The starting design was a 117-residue nanobody, modelled against a DUF1330 domain-containing protein from Polyangia.

Target sequence: MGAEGRQHVLLVGLQVTDEASYARYRAGMMPILLSHGGAFGHDFVVARVLKGDERINRVFTLLFPDRAARERFFADPQYRAVRAELFEPAVAATFILGELEATAG

Starting nanobody: QVQLVESGGGLVQSGDSLRLSCTASGRVSKILFNGWYRQAPGKRRELVADINYGGTTNYADSVKGRFTISRDNTKDTVYLQMNSLKPEDTAVYYCNATFEGSYRLYWGKGTQVTVSS

Here is the predicted structure of the unmutated complex.
Amino acid sequence: MGAEGRQHVLLVGLQVTDEASYARYRAGMMPILLSHGGAFGHDFVVARVLKGDERINRVFTLLFPDRAARERFFADPQYRAVRAELFEPAVAATFILGELEATAG
Amino acid sequence: QVQLVESGGGLVQSGDSLRLSCTASGRVSKILFNGWYRQAPGKRRELVADINYGGTTNYADSVKGRFTISRDNTKDTVYLQMNSLKPEDTAVYYCNATFEGSYRLYWGKGTQVTVSS
């Protein structure tokens, strides 16, 4: 397996409260994310929280080629504008677990 | 299906130059990001250089002034010009890319660069 398994992975859980605004956020942020080398990995609507914070209803991973690309994306003024307009009104809670590494299994 | 193919690697002497190419093939849409990364044996993969759609470039400190990333959008090809090569530049070099309308970060299989003293 090439370099794909060594990407920086950010695991995120959200409490989405306005699905329409959140969908517009996803559409607006995607080209910006891609321009920094970022991408979505797994992306789930949570069917039921079995243990933990029951507010979480969306869980996904963001993939970046390195930490600097991740930092540039989140600092991008165009991204921050989309986030302020569309994400912040749509999301009541954000849980970022930080960087993840693949395990052998 | 998009594929990235690196070429231009090889064995060279300290002080030599090489030019790496990475060409996107298949059903290629607009390229939004290209990067070059390298991995030496026993080390973590590290950034070498990247370039976004607008042409803004970024370089690792260890290669600044010696390496230049550039892109030919008419050929869907990104280049890495490597001048004044050092043994420390020995690594497998990987290119990557994202494309408009895609959900993935794509990686090539890598090309070996070996710099002998």

Residues are numbered sequentially along each chain, with no antibody scheme. All structures and changes in binding here were computed, not measured.

The nanobody sat against the end of a target helix and the nearby loops. Its L32 and F33 in CDR1, with T98 in CDR3, covered target L34 to G37, while Y103 reached target M30. Binder F33, Y37, L105 and W107 gathered around target P65. Salt bridges joined binder D50 to target R72 and binder R44 to target E101.

## Mutant 1: L105F

In complex with the target, the L105F variant was predicted to have lower affinity. The CDR3 leucine had rested on target P65, and with phenylalanine the binder had no reliable placement. A rigid ring may fit this spot less well than a branched chain. The starting design remained the parent sequence.

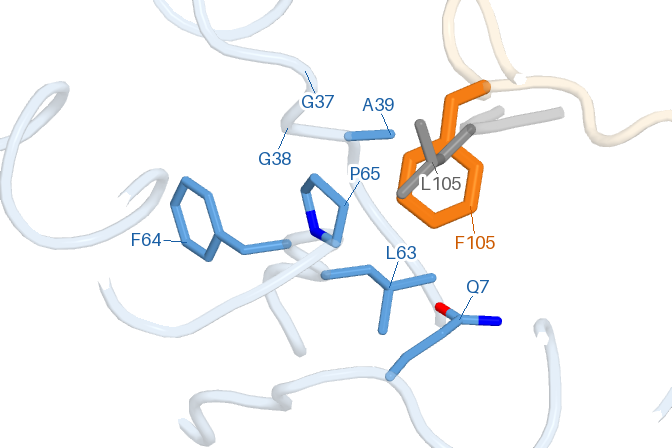
L105F near target G37 and P65, with the old side chain gray, the new one orange and target residues blue. The close-ups each come from a single predicted structure, whose polar contacts are dashed; the discussion ignores those that don't recur across predictions.

## Mutant 2: D50Q+R104Y+L105T

With D50Q+R104Y+L105T, the binder was predicted to bind much worse, and it was dropped. Glutamine could not keep the CDR2 salt bridge to target R72, and threonine offered less nonpolar surface for target P65. Binder R104 had only grazed target A39. No dependable pose emerged to separate these effects.

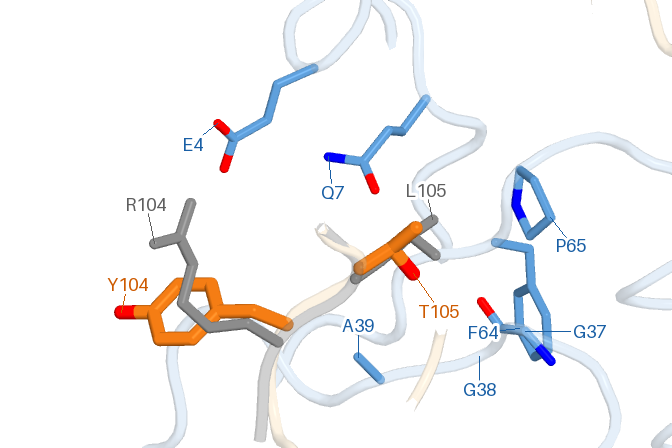
L105T and R104Y overlaid on the parent's pose, near target E4, A39 and P65.

## Mutant 3: F33Y+Y53G+Y103N

F33Y+Y53G+Y103N was expected to improve binding, and became the parent sequence. Binder Y33 kept phenylalanine's contacts with target S35, H36, G37 and P65, and the smaller N103 still reached target M30. Position 53 in CDR2 had no lasting contact before or after. These contacts did not explain the gain.

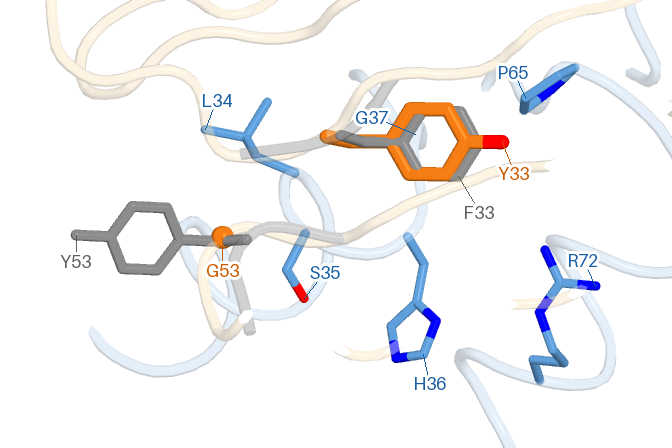
F33Y and Y53G, shown with target S35, H36, P65 and R72.

## Mutant 4: L32Y+Y33R+E100Y

With L32Y+Y33R+E100Y in place, the models suggested far weaker binding and gave no convincing pose, so the parent stayed. Binder L32 had leaned on target L34, which E100 only brushed. Y33R put a flexible, charged chain where a ring had covered the helix end, a plausible but unisolated cause.

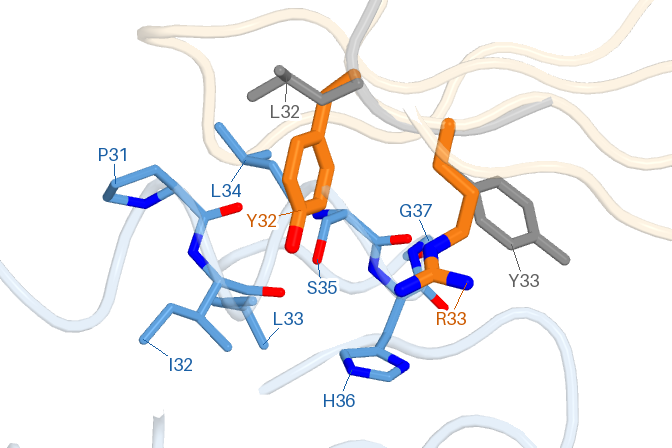
Y33R and L32Y overlaid on the parent's pose, beside target L34, S35 and H36.

## Mutant 5: L32K+Y33T+T98W

The L32K+Y33T+T98W variant had sharply reduced predicted affinity and was set aside. Binder T98 had hydrogen-bonded to the backbone of target L34 and nestled against L34 and G37, where tryptophan would probably be crowded. CDR1 also traded its leucine for a charge and lost its ring. The resulting complex was uncertain.

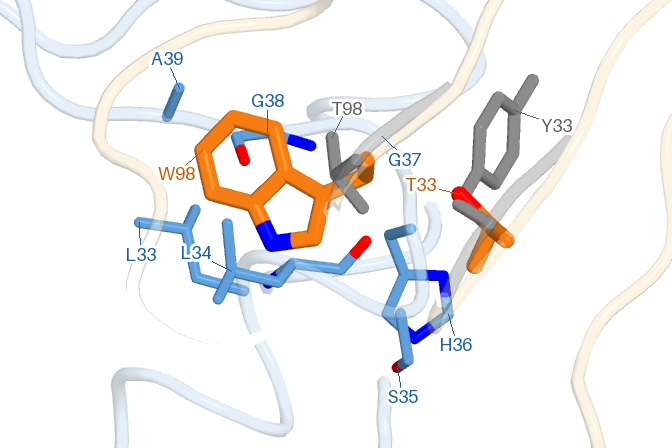
Y33T and T98W overlaid on the parent's pose, along target L34 to G38.

## Mutant 6: L32R+Y33G+R104Y

Making L32R+Y33G+R104Y left the binder predicted to bind far worse, with no settled pose, and the parent was kept. Glycine removed the side chain that had spanned target S35 to G37 and P65, while arginine brought charge beside nonpolar target L34. Both probably cost more than changing the lightly engaged binder R104.

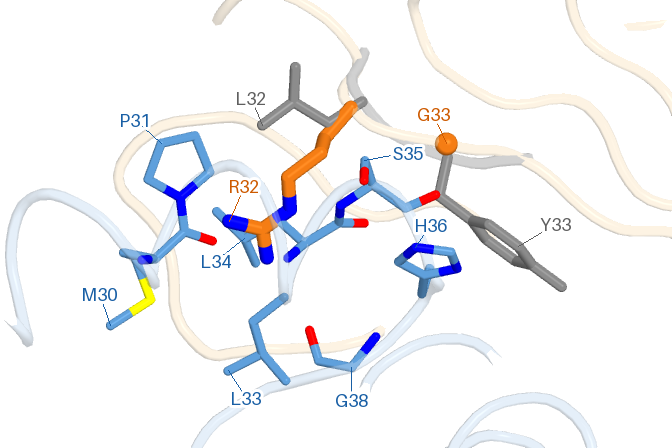
Y33G and L32R overlaid on the parent's pose, near target P31, L34 and H36.

## Mutant 7: L32Y+Y33F+S102G

L32Y+Y33F+S102G was expected to strengthen binding, and was carried forward. Where leucine had touched only target L34, binder Y32 also reached P31 and S35. Binder F33 held target S35 to G37 but not P65, and G102 gave up serine's faint touch on target L34. Binder L105 gained target Q7, G38 and L63.

Broader packing may have helped, though no mutation was isolated. The result also showed that L32Y, seen in mutant 4, could be accommodated.

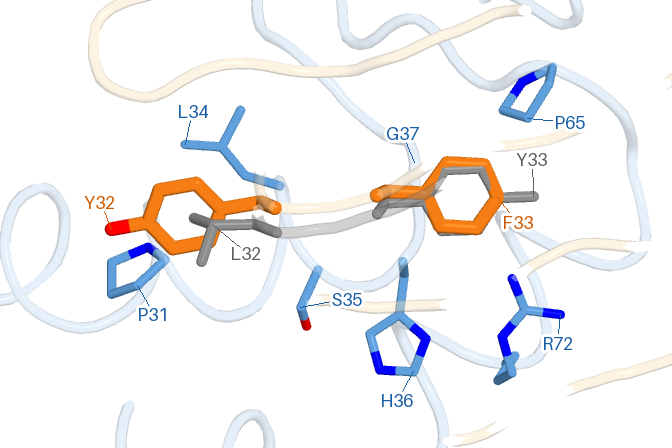
Y33F and L32Y against target P31, L34, S35 and H36.

## Mutant 8: F33N+G101N+N103E

Carrying F33N+G101N+N103E, the binder looked far weaker in the prediction and was not kept. Binder G101 had made no stable contact, and N103 had only skimmed target F40 and G41. Losing the F33 ring from target S35 to G37 seemed the likeliest cause, but no trustworthy pose was available to check it.

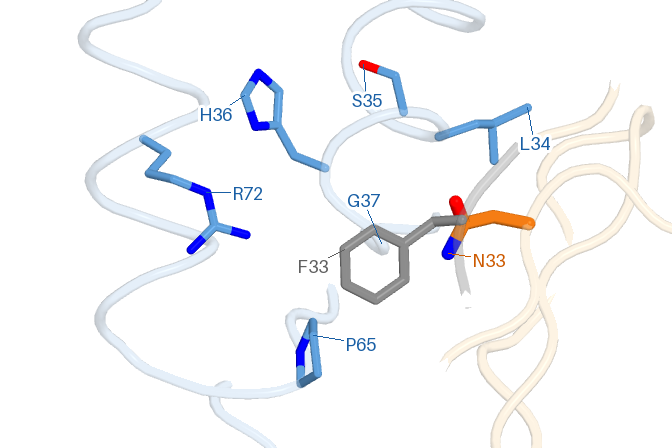
F33N beside target S35, H36 and G37.

## Mutant 9: N96Y+N103M+L105T

For N96Y+N103M+L105T, computed affinity fell steeply and the binder's position became unclear, so the parent stood. Binder L105 had lain among target Q7, G38, L63, F64 and P65, a patch that the shorter, polar threonine would probably fill poorly. N96Y added bulk near target P65, and N103M altered a marginal contact with target F40 and G41.

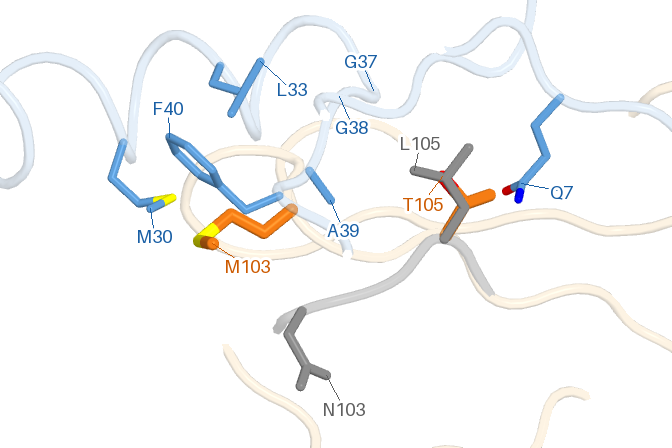
L105T and N103M overlaid on the parent's pose, near target Q7, G38 and F40.

## Mutant 10: F33R+F99L+L105I

Given F33R+F99L+L105I, the binder was predicted to bind much worse, again leaving the parent in place. Arginine replaced the ring on target S35 to G37, and isoleucine moved the branch point of the side chain against target P65. Binder F99 had scarcely met target L34. With no firm pose, the loss could not be pinned on one mutation.

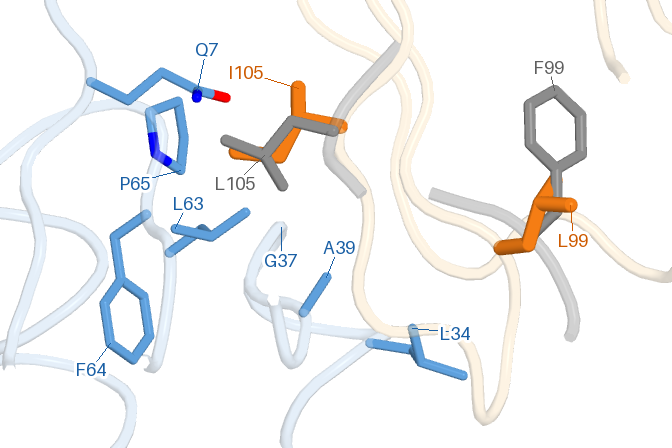
L105I and F99L overlaid on the parent's pose, with target L34, L63 and P65.

## Mutant 11: Y32R+T98S

Y32R+T98S was expected to weaken binding greatly, and was discarded without a credible pose. Both binder residues had packed against target L34. Serine keeps a hydroxyl that could bond to the backbone but lacks threonine's methyl group, and arginine swaps a ring for a charged chain. Together they may have stripped too much nonpolar cover from the helix.

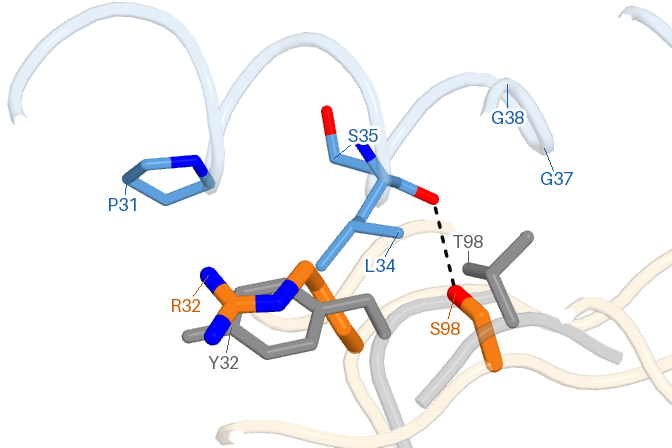
Y32R and T98S around target P31, L34 and G37.

## Mutant 12: G102F

With G102F in place, the models pointed to better binding, and this became the parent sequence. Glycine had made no persistent contact, and the new CDR3 ring only grazed target L34. Elsewhere, binder F33 regained target P65 and binder Y37 regained its packing and hydrogen bond with target D66, while binder L105 lost target G38, L63 and F64.

The benefit was therefore probably indirect. Replacing a flexible glycine may have changed how the loop seated the binder.

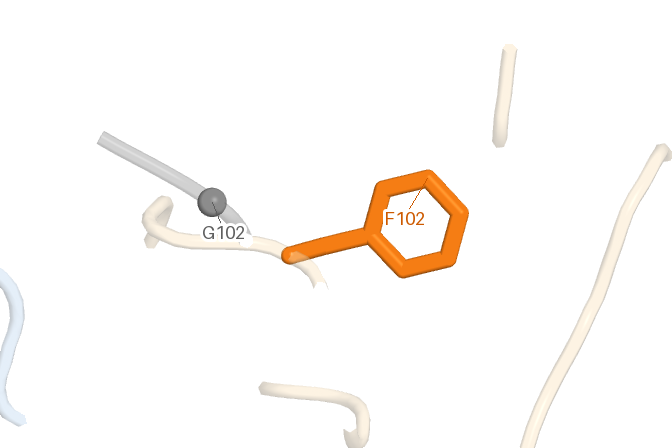
G102F, with no target residue close enough to be drawn.

## Mutant 13: Y32Q+G101I+L105F

The Y32Q+G101I+L105F variant showed a large drop in predicted affinity, lacked a reliable pose and was rejected. Glutamine replaced the ring on target P31 and L34, and isoleucine restricted a CDR3 position with no regular contact. L105F, now at target G37 and P65, had already been unfavorable alone.

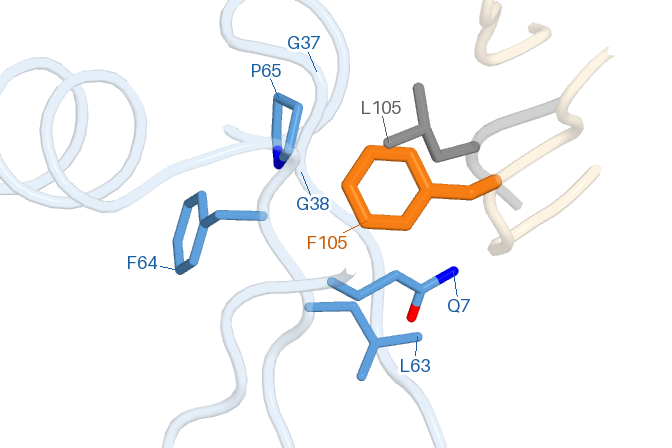
L105F among target G37, G38 and P65.

## Mutant 14: Y32N+F33L

Once Y32N+F33L was introduced, the binder was predicted to bind far worse, so the parent was retained. Both CDR1 rings were gone, one from target P31 and L34, the other from target S35 to G37 and P65. The placement was doubtful, suggesting that a small amide and a leucine could not together replace that surface.

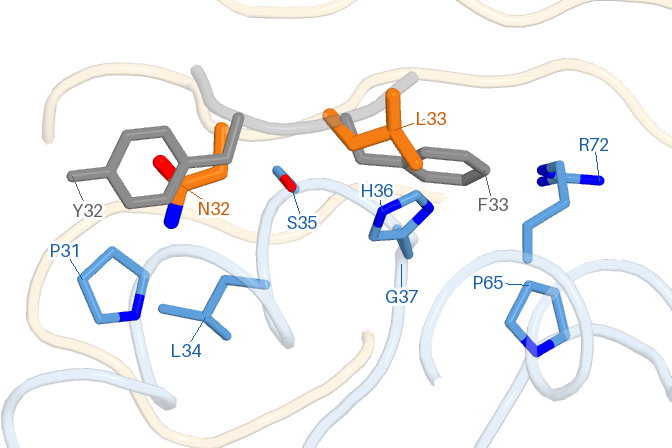
F33L and Y32N near target L34, H36 and P65.

## Mutant 15: Y32S+D50P+L105W

Y32S+D50P+L105W was expected to weaken binding severely, and went no further. Serine shortened the reach toward target P31 and L34, proline removed the charge paired with target R72, and tryptophan added bulk at target G37 and P65. Any of these could have explained the lack of a clear pose.

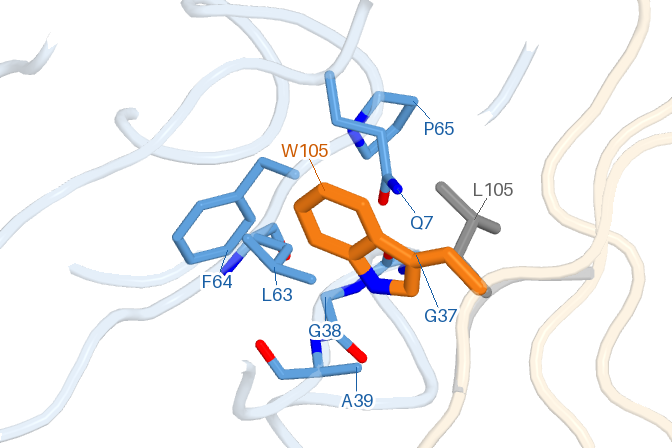
L105W overlaid on the parent's pose, beside target G37, F64 and P65.

## Mutant 16: V28I+Y32L

With V28I+Y32L, the binder appeared to bind better in the models, and took over as the parent sequence. The restored L32 kept target L34 but gave up P31, while position 28 in CDR1 had no sustained contact in either form. The contacts left the gain unexplained, but showed that a ring at 32 was optional.

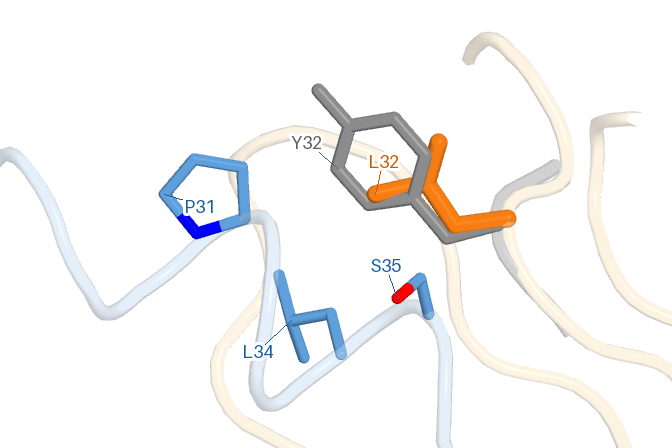
Y32L next to target P31, L34 and S35.

## Mutant 17: L32N+F99I

The L32N+F99I variant was computed to have much lower affinity and was not adopted. The pose survived: binder N32 still met target L34, and I99 brushed it as phenylalanine had, although binder W107 lost target E4. A polar amide is probably a poorer partner for a leucine, but F99I may have contributed.

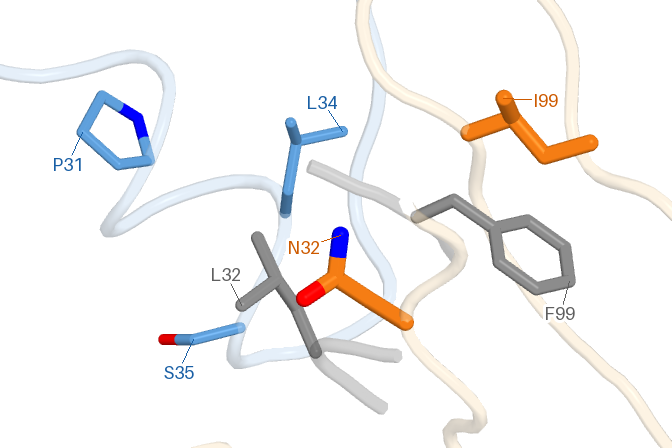
L32N and F99I, shown with target P31, L34 and S35.

## What this target wants

The best design was mutant 16, which carried V28I+Y53G+S102F+Y103N relative to the start. It had a confidently modelled interface and far better predicted binding.

Final nanobody: QVQLVESGGGLVQSGDSLRLSCTASGRISKILFNGWYRQAPGKRRELVADINGGGTTNYADSVKGRFTISRDNTKDTVYLQMNSLKPEDTAVYYCNATFEGFNRLYWGKGTQVTVSS

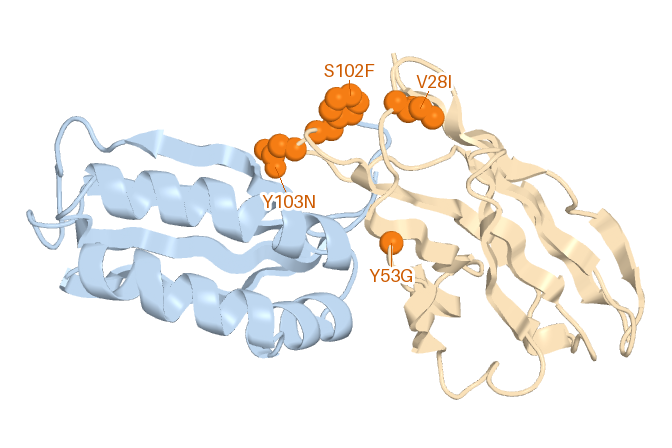
The final complex, with the target pale blue, the binder pale orange and side chains that differ from the start as orange spheres.

The predictions favored a conserved core on the target's L34 to G37 stretch and P65. That meant leucine or tyrosine at binder position 32, phenylalanine or tyrosine at 33, threonine at 98 for packing and a backbone hydrogen bond, and leucine at 105.

Polar contacts surrounded that core in the final model. Binder D50 paired with target R72, despite lying near the like-charged target D66, and binder R44 and R104 paired with target E101 and E4. Hydrogen bonds linked binder Y37 to target D66, binder R45 to the backbone of target E4 and R6, and binder N103 to the backbone of target F40. Binder W107 packed against target E4 and P65.

The predictions argued against small polar or charged residues at 32, losing the ring at 33, and replacing D50, T98 or L105, though only L105F among these was tested alone. The changes that lasted were at the interface's edge or outside it, and only phenylalanine at 102 was shown to improve predicted binding by itself.